Q: The target is a PRD domain-containing protein from Vagococcus acidifermentans: MISNERRGIVDVHTQKAEILTNSPDREALEKTMSFIDGLLSEKDIKPTPVQYVVMMNHVNEMIKRSITQDRLPEFDLEMFADVSEESLGMAMQVVECIGKLSEEEGYLLSIHFETAKNN

The starting binder is this nanobody: QVQLVESGGGLVQTGDSLRLSCAASGRLASLLDMGWFRQAPGKERELVAAIRFIGGSTYYADFAKGRFTISRDNAKNMLYLRMSSLKPEDTAVYYCAAVLPDLPPSYWDELAYWGQGTQVTVSS

The two are predicted to dock like this:
């Protein structure tokens, strides 16, 4: 079976810096990522550097939606049946940390925690 | 963790149609945004089309509009690109890509899962 591994060099440091620079609210993003770091440590979940950057980018998009109030469309929550209650619970805490977000945001973010949990 | 396997490439003539397929597998593969990129020799890889997991909205590069159609079959975890009215300029390796939802396309090149690519060659 051919591996689907990412090819080329991933510059995680540069990607994190770009996300922060382009954020509409850098302070909120940093606060939220610190909160997430605490949750990850508490649950002994260790995302890879790439997984962390992808999650950070997603959190920045959540912050944008919190500011603009352009809510996610409703979707079929049964599609998330394989996401653990732990991952969803962590994601819902992040939704509360950011504020002014719909519950759909927790379901999308939970995929990031679930992916990292399976390392 | 996610595996992507493209198929359906080949040698065709100007004006022909071709359908590319991408099989996605792995845990949570059904919850990904997906798309097609292409890379011609000596050129940078460029987005062709994308389809979002949530809402199913699609995006097409200008060169693809009206000629290419992206679609997906969530039950089979398959992504498709139907290409019609092919031109020699469409000659490239076509790659399937997948990301966790909500990643802007500008970050896909660095952060996506990628397939191995399938060659499409369009002769005059």
């Amino acid at each position: 079976m051919i591996s689907n591994e990412r090819r080329g060099i991933v510059d995680v440091h540069t990607q994190k810096a770009e996300i922060l620079t382009n954020s509409p609210d850098r302070e909120a993003l940093e606060k939220t990522m610190s909160f997430i770091d605490g949750l990850l440590s508490e649950k002994d979940i260790k995302p890879t550097p790439v997984q962390y950057v992808v999650m950070m980018n997603h959190v920045n998009e959540m912050i944008k939606r919190s500011i603009t109030q352009d809510r996610l469309p409703e979707f079929d929550l049964e599609m998330f049946a394989d996401v653990s209650e732990e991952s969803l619970g962590m994601a819902m805490q992040v939704v509360e940390c950011i504020g002014k977000l719909s519950e759909e945001e927790g379901y999308l973010l939970s995929i990031h925690f679930e992916t990292a949990k399976n390392n | 963790q996610v595996q992507l396997v493209e198929s359906g490439g080949g040698l065709v003539q100007t004006g022909d149609s071709l359908r590319l397929s991408c099989a996605a597998s792995g845990r949570l593969a059904s919850l990904l945004d997906m798309g097609w990129f292409r890379q011609a020799p000596g050129k940078e890889r460029e987005l062709v089309a994308a389809i979002r997991f949530i809402g199913g909205s699609t995006y097409y590069a200008d060169f693809a509009k009206g000629r290419f159609t992206i679609s997906r079959d969530n039950a089979k975890n398959m992504l498709y690109l139907r290409m019609s009215s092919l031109k020699p300029e469409d000659t490239a390796v076509y790659y399937c890509a997948a990301v966790l939802p909500d990643l802007p396309p500008s970050y896909w090149d660095e952060l996506a899962y990628w397939g191995q690519g399938t060659q499409v060659t369009v002769s005059s």

Where do they meet?

A: Mostly on the target's helices. The nanobody's CDR1 and CDR2 loops cover a hydrophobic patch that includes target Met79, Phe80, Leu108 and Ile111, while CDR3 reaches a polar stretch of target Asn57, His58, Glu61 and Arg65. Numbering is sequential along each chain, with no antibody scheme. All structures and outcomes here are computed predictions, with no lab measurement behind them.

Q: What does Asp102Tyr in CDR3 do?

A: It ranks far worse than the start. Asp102 hydrogen-bonds to target His58 and forms a salt bridge with Arg65, despite lying near the like-charged Glu61. Tyrosine instead rests against target Leu72 and Leu108, the binder shifts, and its Pro101 loses a backbone hydrogen bond to His58. The new hydrophobic contacts seem a poor trade for that polar network.

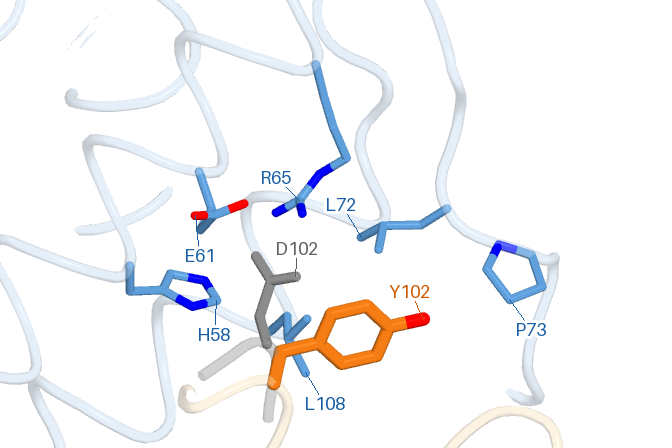
Asp102Tyr, with the old side chain gray, the new one orange, and target residues including His58, Arg65 and Leu108 blue. Only one of the repeated predictions is pictured each time, with dashes for its possible hydrogen bonds; the discussion ignores those that don't recur across predictions.

Q: And Phe53His in CDR2?

A: This mutant ranks worse. Phe53 lies against target Met79 and Phe80, whereas histidine only grazes Met79, and binder Ile54 comes off target Leu108. A smaller, more polar ring probably suits this greasy surface less well.

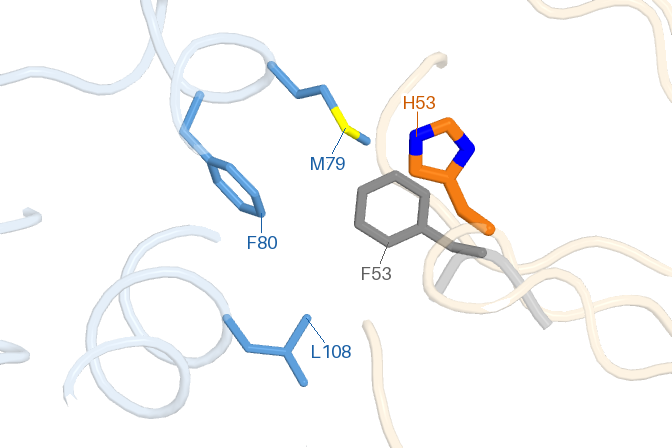
Phe53His beside target Met79, Phe80 and Leu108.

Q: How about Arg27Asn in CDR1?

A: It also ranks worse than the start. Arg27 makes a hydrogen bond to the backbone of target Asp82 and a salt bridge with Glu114. Asparagine keeps neither, merely brushing target Met79 and Asp82 as the binder moves. Arginine's reach and positive charge likely matter at this acidic spot.

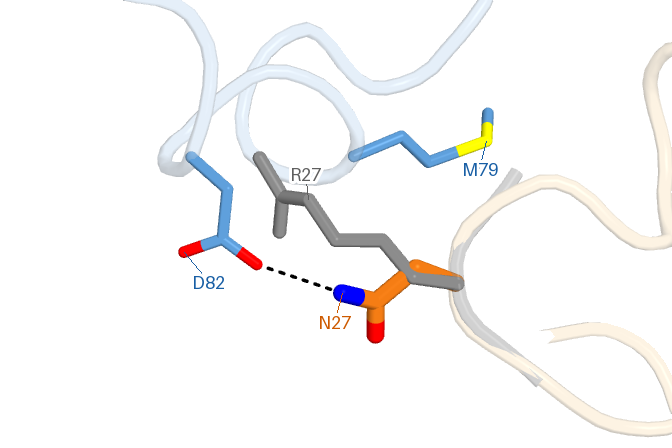
Arg27Asn near target Met79 and Asp82, with the old binder overlaid on the new pose.

Q: What happens with Pro101Met in CDR3?

A: The design ranks worse. Both side chains contact target Leu108 and Ile111, but methionine loses the backbone hydrogen bond to target His58. New hydrogen bonds from binder Gln1 and Asp102 do not make up for it. Proline's rigidity may help hold the loop in shape.

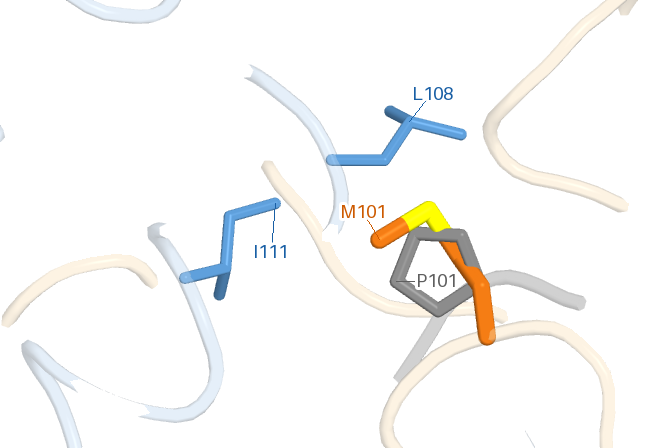
Pro101Met with target Leu108 and Ile111.

Q: What about Asp102Lys together with Ala112Trp, both in CDR3?

A: The pair ranks worse. Lysine still touches target His58 but gives up the hydrogen bond to it and the salt bridge with Arg65, and the binder repositions. A positive charge plausibly fits badly near that arginine. Binder position 112 has no stable target contact in either form, though an indirect effect remains possible.

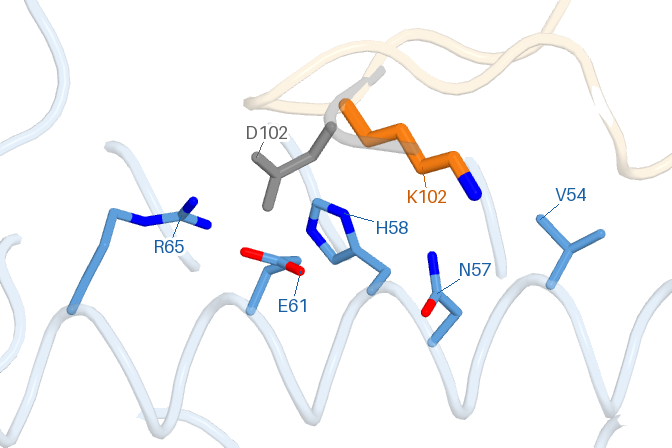
Asp102Lys with target His58, Glu61 and Arg65.

Q: And Asp102Ile alone?

A: That ranks worse too, so the start remains the running best. Isoleucine cannot make aspartate's polar bonds and only skims target Leu108. In the shifted pose, binder Tyr107 gains a hydrogen bond to target Gln15, but binder Pro101 loses its bond to target His58. Again, the polar anchor appears hard to replace.

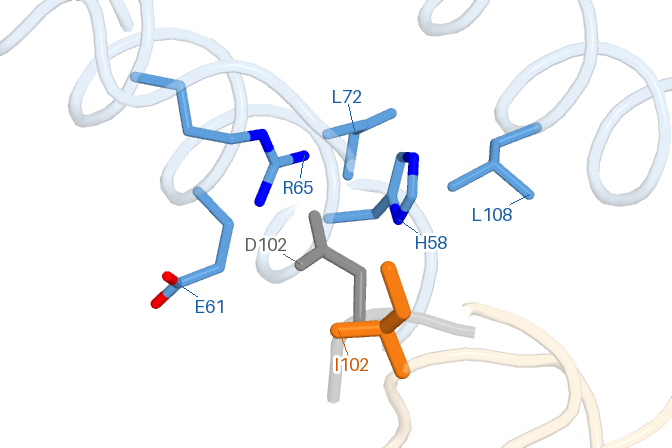
Asp102Ile among target His58, Glu61, Arg65 and Leu108.

Q: How does Leu28Phe in CDR1 fare with Asp109Ser in CDR3?

A: It ranks better and becomes the running best, with both mutations carried forward. Leu28 contacts only target Glu114, while phenylalanine also reaches Val83, Ile111 and Thr115. Binder position 109 has no lasting target contact before or after. Broader packing by the ring is the likelier explanation, but neither mutation appears alone, so the credit stays with the pair.

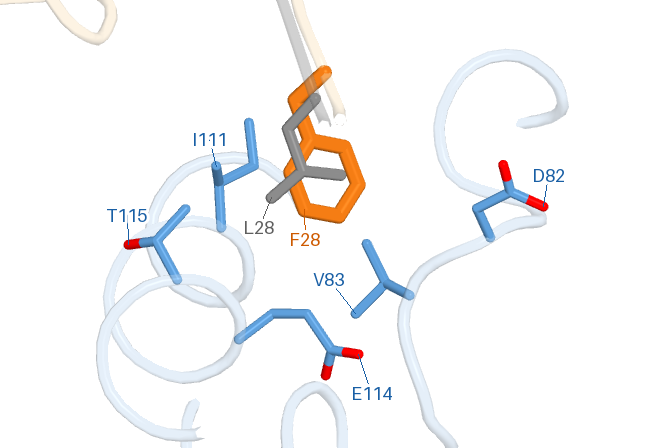
Leu28Phe with target Val83, Ile111, Glu114 and Thr115.

Q: From there, what do Leu31Pro in CDR1 and Leu103Phe in CDR3 do?

A: Together they rank far worse. Proline keeps Leu31's contact with target Phe80 but exchanges Met79 and Ile111 for Leu108. Binder residue 103 moves from target Asn57 to Val54, and the overall pose changes. Proline may distort CDR1, although the bulkier ring in CDR3 could also be responsible.

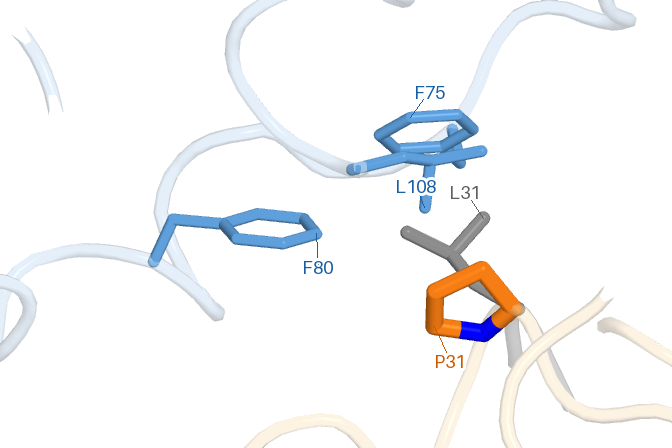
Leu31Pro near target Phe75, Phe80 and Leu108, with the old binder superimposed on the new pose.

Q: What about Gly55Arg in CDR2?

A: This mutant ranks better, and Arg55 joins the running best. Glycine has no consistent contact, whereas arginine hydrogen-bonds to the backbone of target Arg71 and lies against Pro73. Nearby, binder Phe53 gains target Phe75, and binder Ile54 gains target Leu72. The long side chain seems to extend the interface along this target loop, where a backbone oxygen can accept its hydrogen bond.

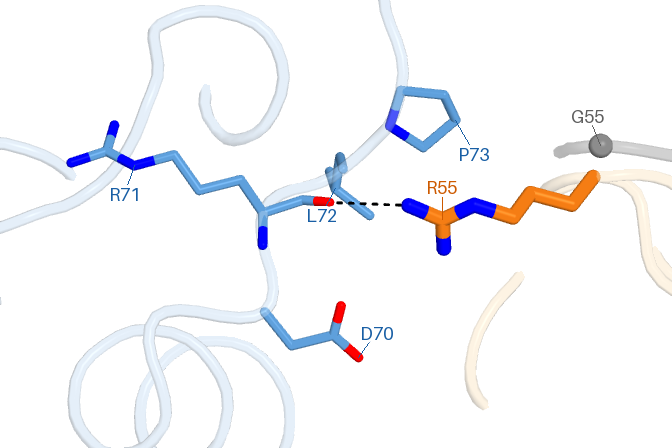
Gly55Arg beside target Asp70, Arg71, Leu72 and Pro73.

Q: And Phe28Tyr with Leu100Tyr in CDR3?

A: Against the new running best, they rank far worse. Tyr28 adds hydrogen bonds to target Glu114 and the Asp82 backbone but leaves Ile111. Tyr100 keeps leucine's contacts with target Ile111 and His112, adding Val54 and a hydrogen bond to Thr115. Meanwhile, binder Arg27 loses both its hydrogen bond and its salt bridge to Asp82. Tyr28 may be competing for that partner, so an added hydrogen bond need not be a net gain.

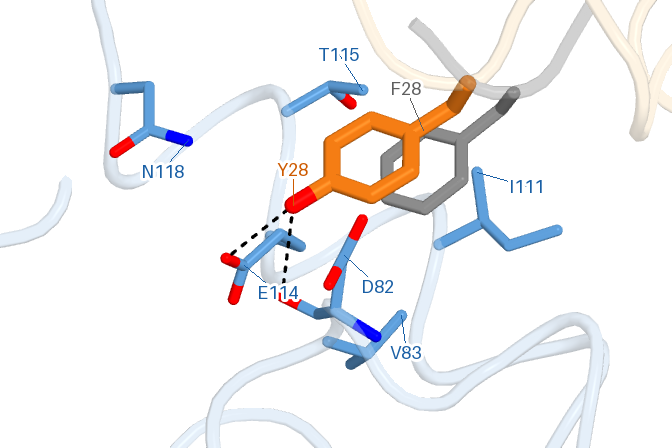
Phe28Tyr with target Asp82, Val83, Ile111 and Glu114.

Q: What comes of Leu31Glu plus Leu100Ile?

A: The result ranks far worse. Glu31 stays against target Met79 and Phe80 but loses Ile111, while Ile100 retains leucine's contacts and adds target Thr115. The salt bridge from binder Arg27 to target Asp82 also goes. Placing a charge on a hydrophobic patch is a plausible cost, though the two mutations cannot be separated.

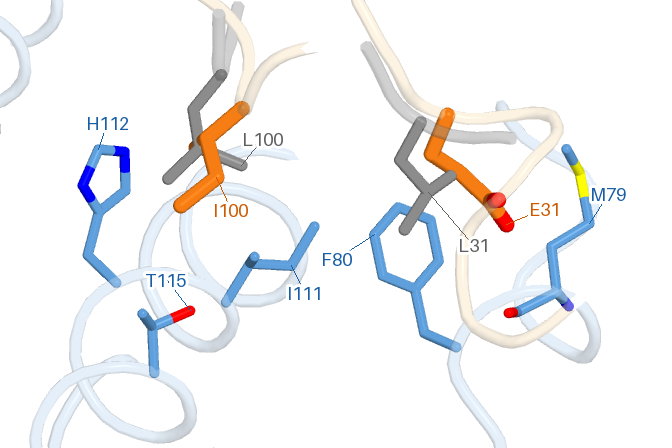
Leu31Glu and Leu100Ile with target Met79, Phe80, Ile111, His112 and Thr115.

Q: How about Leu100Pro with Asp102Tyr?

A: This combination ranks far worse. Proline keeps target His112 and swaps Ile111 for Val54. Tyr102 again abandons target His58 and Arg65 for Leu72 and Leu108. Since Asp102Tyr alone causes a large drop in the starting design, it may explain much of this one.

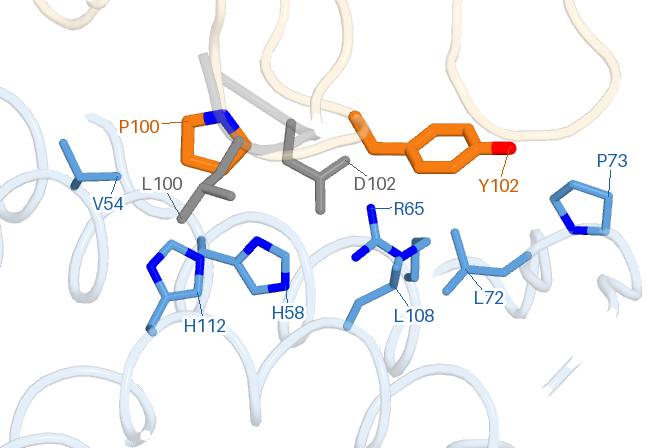
Asp102Tyr and Leu100Pro with target Val54, His58, Arg65, Leu72, Leu108 and His112.

Q: And Phe28Val with Leu100Gln?

A: These rank far worse as well. Valine holds target Ile111 and Glu114 but no longer reaches Asp82 or Val83. Glutamine leaves target Ile111, keeps His112, and gains Val54 and a hydrogen bond to Thr115. Reduced hydrophobic coverage at either position could contribute, as could the lost salt bridge between binder Arg27 and target Asp82.

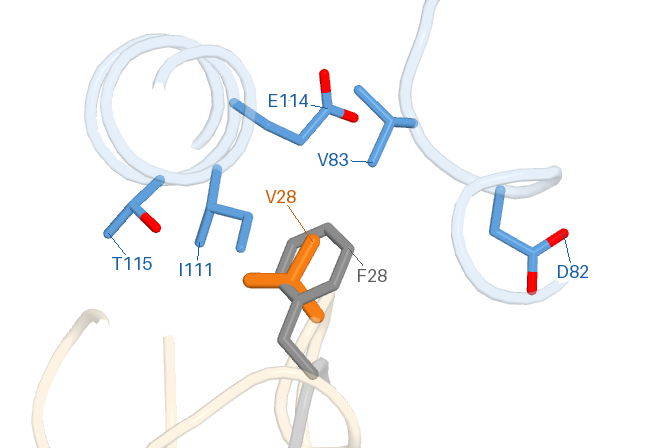
Phe28Val near target Asp82, Val83, Ile111 and Glu114.

Q: What does Phe28Ser do alongside Leu103Phe?

A: The mutant ranks far worse than the running best. Serine keeps no regular contact where the ring packed broadly, and binder Arg27 again loses its salt bridge to target Asp82. Phe103 moves from target Asn57 to Val54, which binder Leu111 no longer touches. Losing the ring probably hurts, but Leu103Phe appears only in pairs that fall sharply and may share the blame.

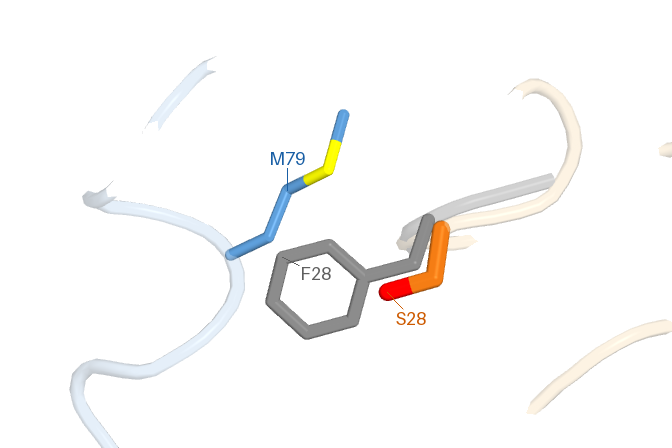
Phe28Ser and target Met79, with the old binder overlaid on the new pose.

Q: What about Asp102Lys with Tyr113Trp in CDR3?

A: It ranks far worse. The complex has no reliable predicted arrangement, so there are no new contacts to interpret. Binder Tyr113 has no steady contact to lose, whereas Asp102 bonds to target Asn57, His58 and Arg65. That makes the charge reversal a reasonable suspect, without clearing the tryptophan.

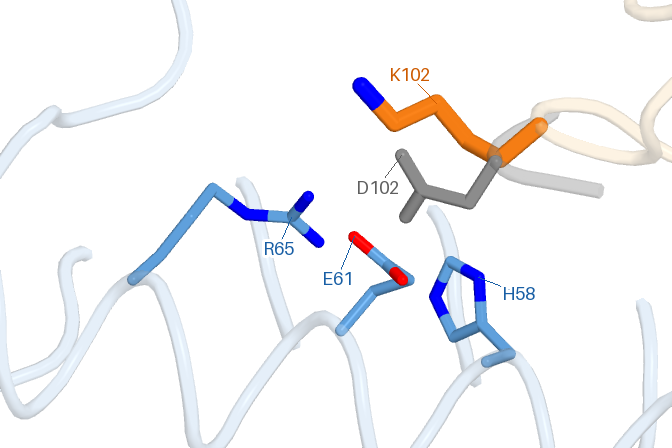
Asp102Lys shown with target His58, Glu61 and Arg65.

Q: And Phe53Asn with Asp102Ser?

A: Those two rank far worse. In the running best, Phe53 sits against target Phe75, Met79 and Leu108, but asparagine scarcely reaches Met79. Serine preserves a hydrogen bond to target His58 while losing the Arg65 salt bridge and the backbone bond to Asn57, and the binder shifts. Both the hydrophobic and polar parts of the interface appear to suffer.

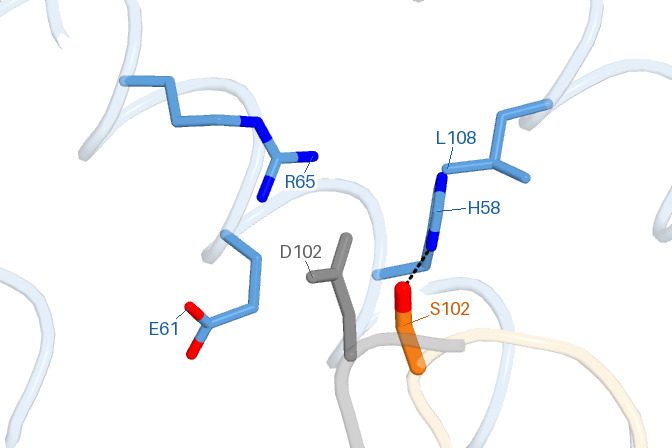
Asp102Ser with target His58, Glu61, Arg65 and Leu108.

Q: Which design comes out best overall?

A: The one carrying Leu28Phe, Gly55Arg and Asp109Ser, which ranks better than the start and has a confidently predicted interface. Its sequence is: QVQLVESGGGLVQTGDSLRLSCAASGRFASLLDMGWFRQAPGKERELVAAIRFIRGSTYYADFAKGRFTISRDNAKNMLYLRMSSLKPEDTAVYYCAAVLPDLPPSYWSELAYWGQGTQVTVSS

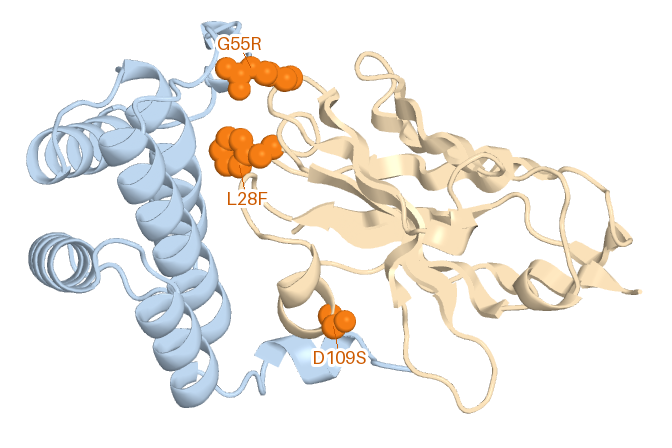
The whole final complex, with the target pale blue, the binder pale orange, and the side chains changed by Leu28Phe, Gly55Arg and Asp109Ser as orange spheres.

Q: What does this target want from a binder?

A: The predictions favor hydrophobic packing flanked by specific polar bonds. On the binder, Phe28, Leu31, Phe53, Ile54 and Leu100 supply the packing, with the most direct evidence for a nonpolar ring at 53. Aspartate is favored at 102, facing target His58 and Arg65, with proline just before it. Arginine suits position 27, by target Asp82 and Glu114, and position 55, where it reaches the backbone of target Arg71.

They disfavor replacing Asp102 with a hydrophobic or positive side chain, trading Arg27 for a short neutral one, or making Phe53 more polar. Paired mutations also caution, less conclusively, against smaller or hydroxyl-bearing residues at 28, proline or glutamate at 31, and replacing the leucines at 100 and 103. Added contacts fare best in these predictions when the existing polar anchors stay intact.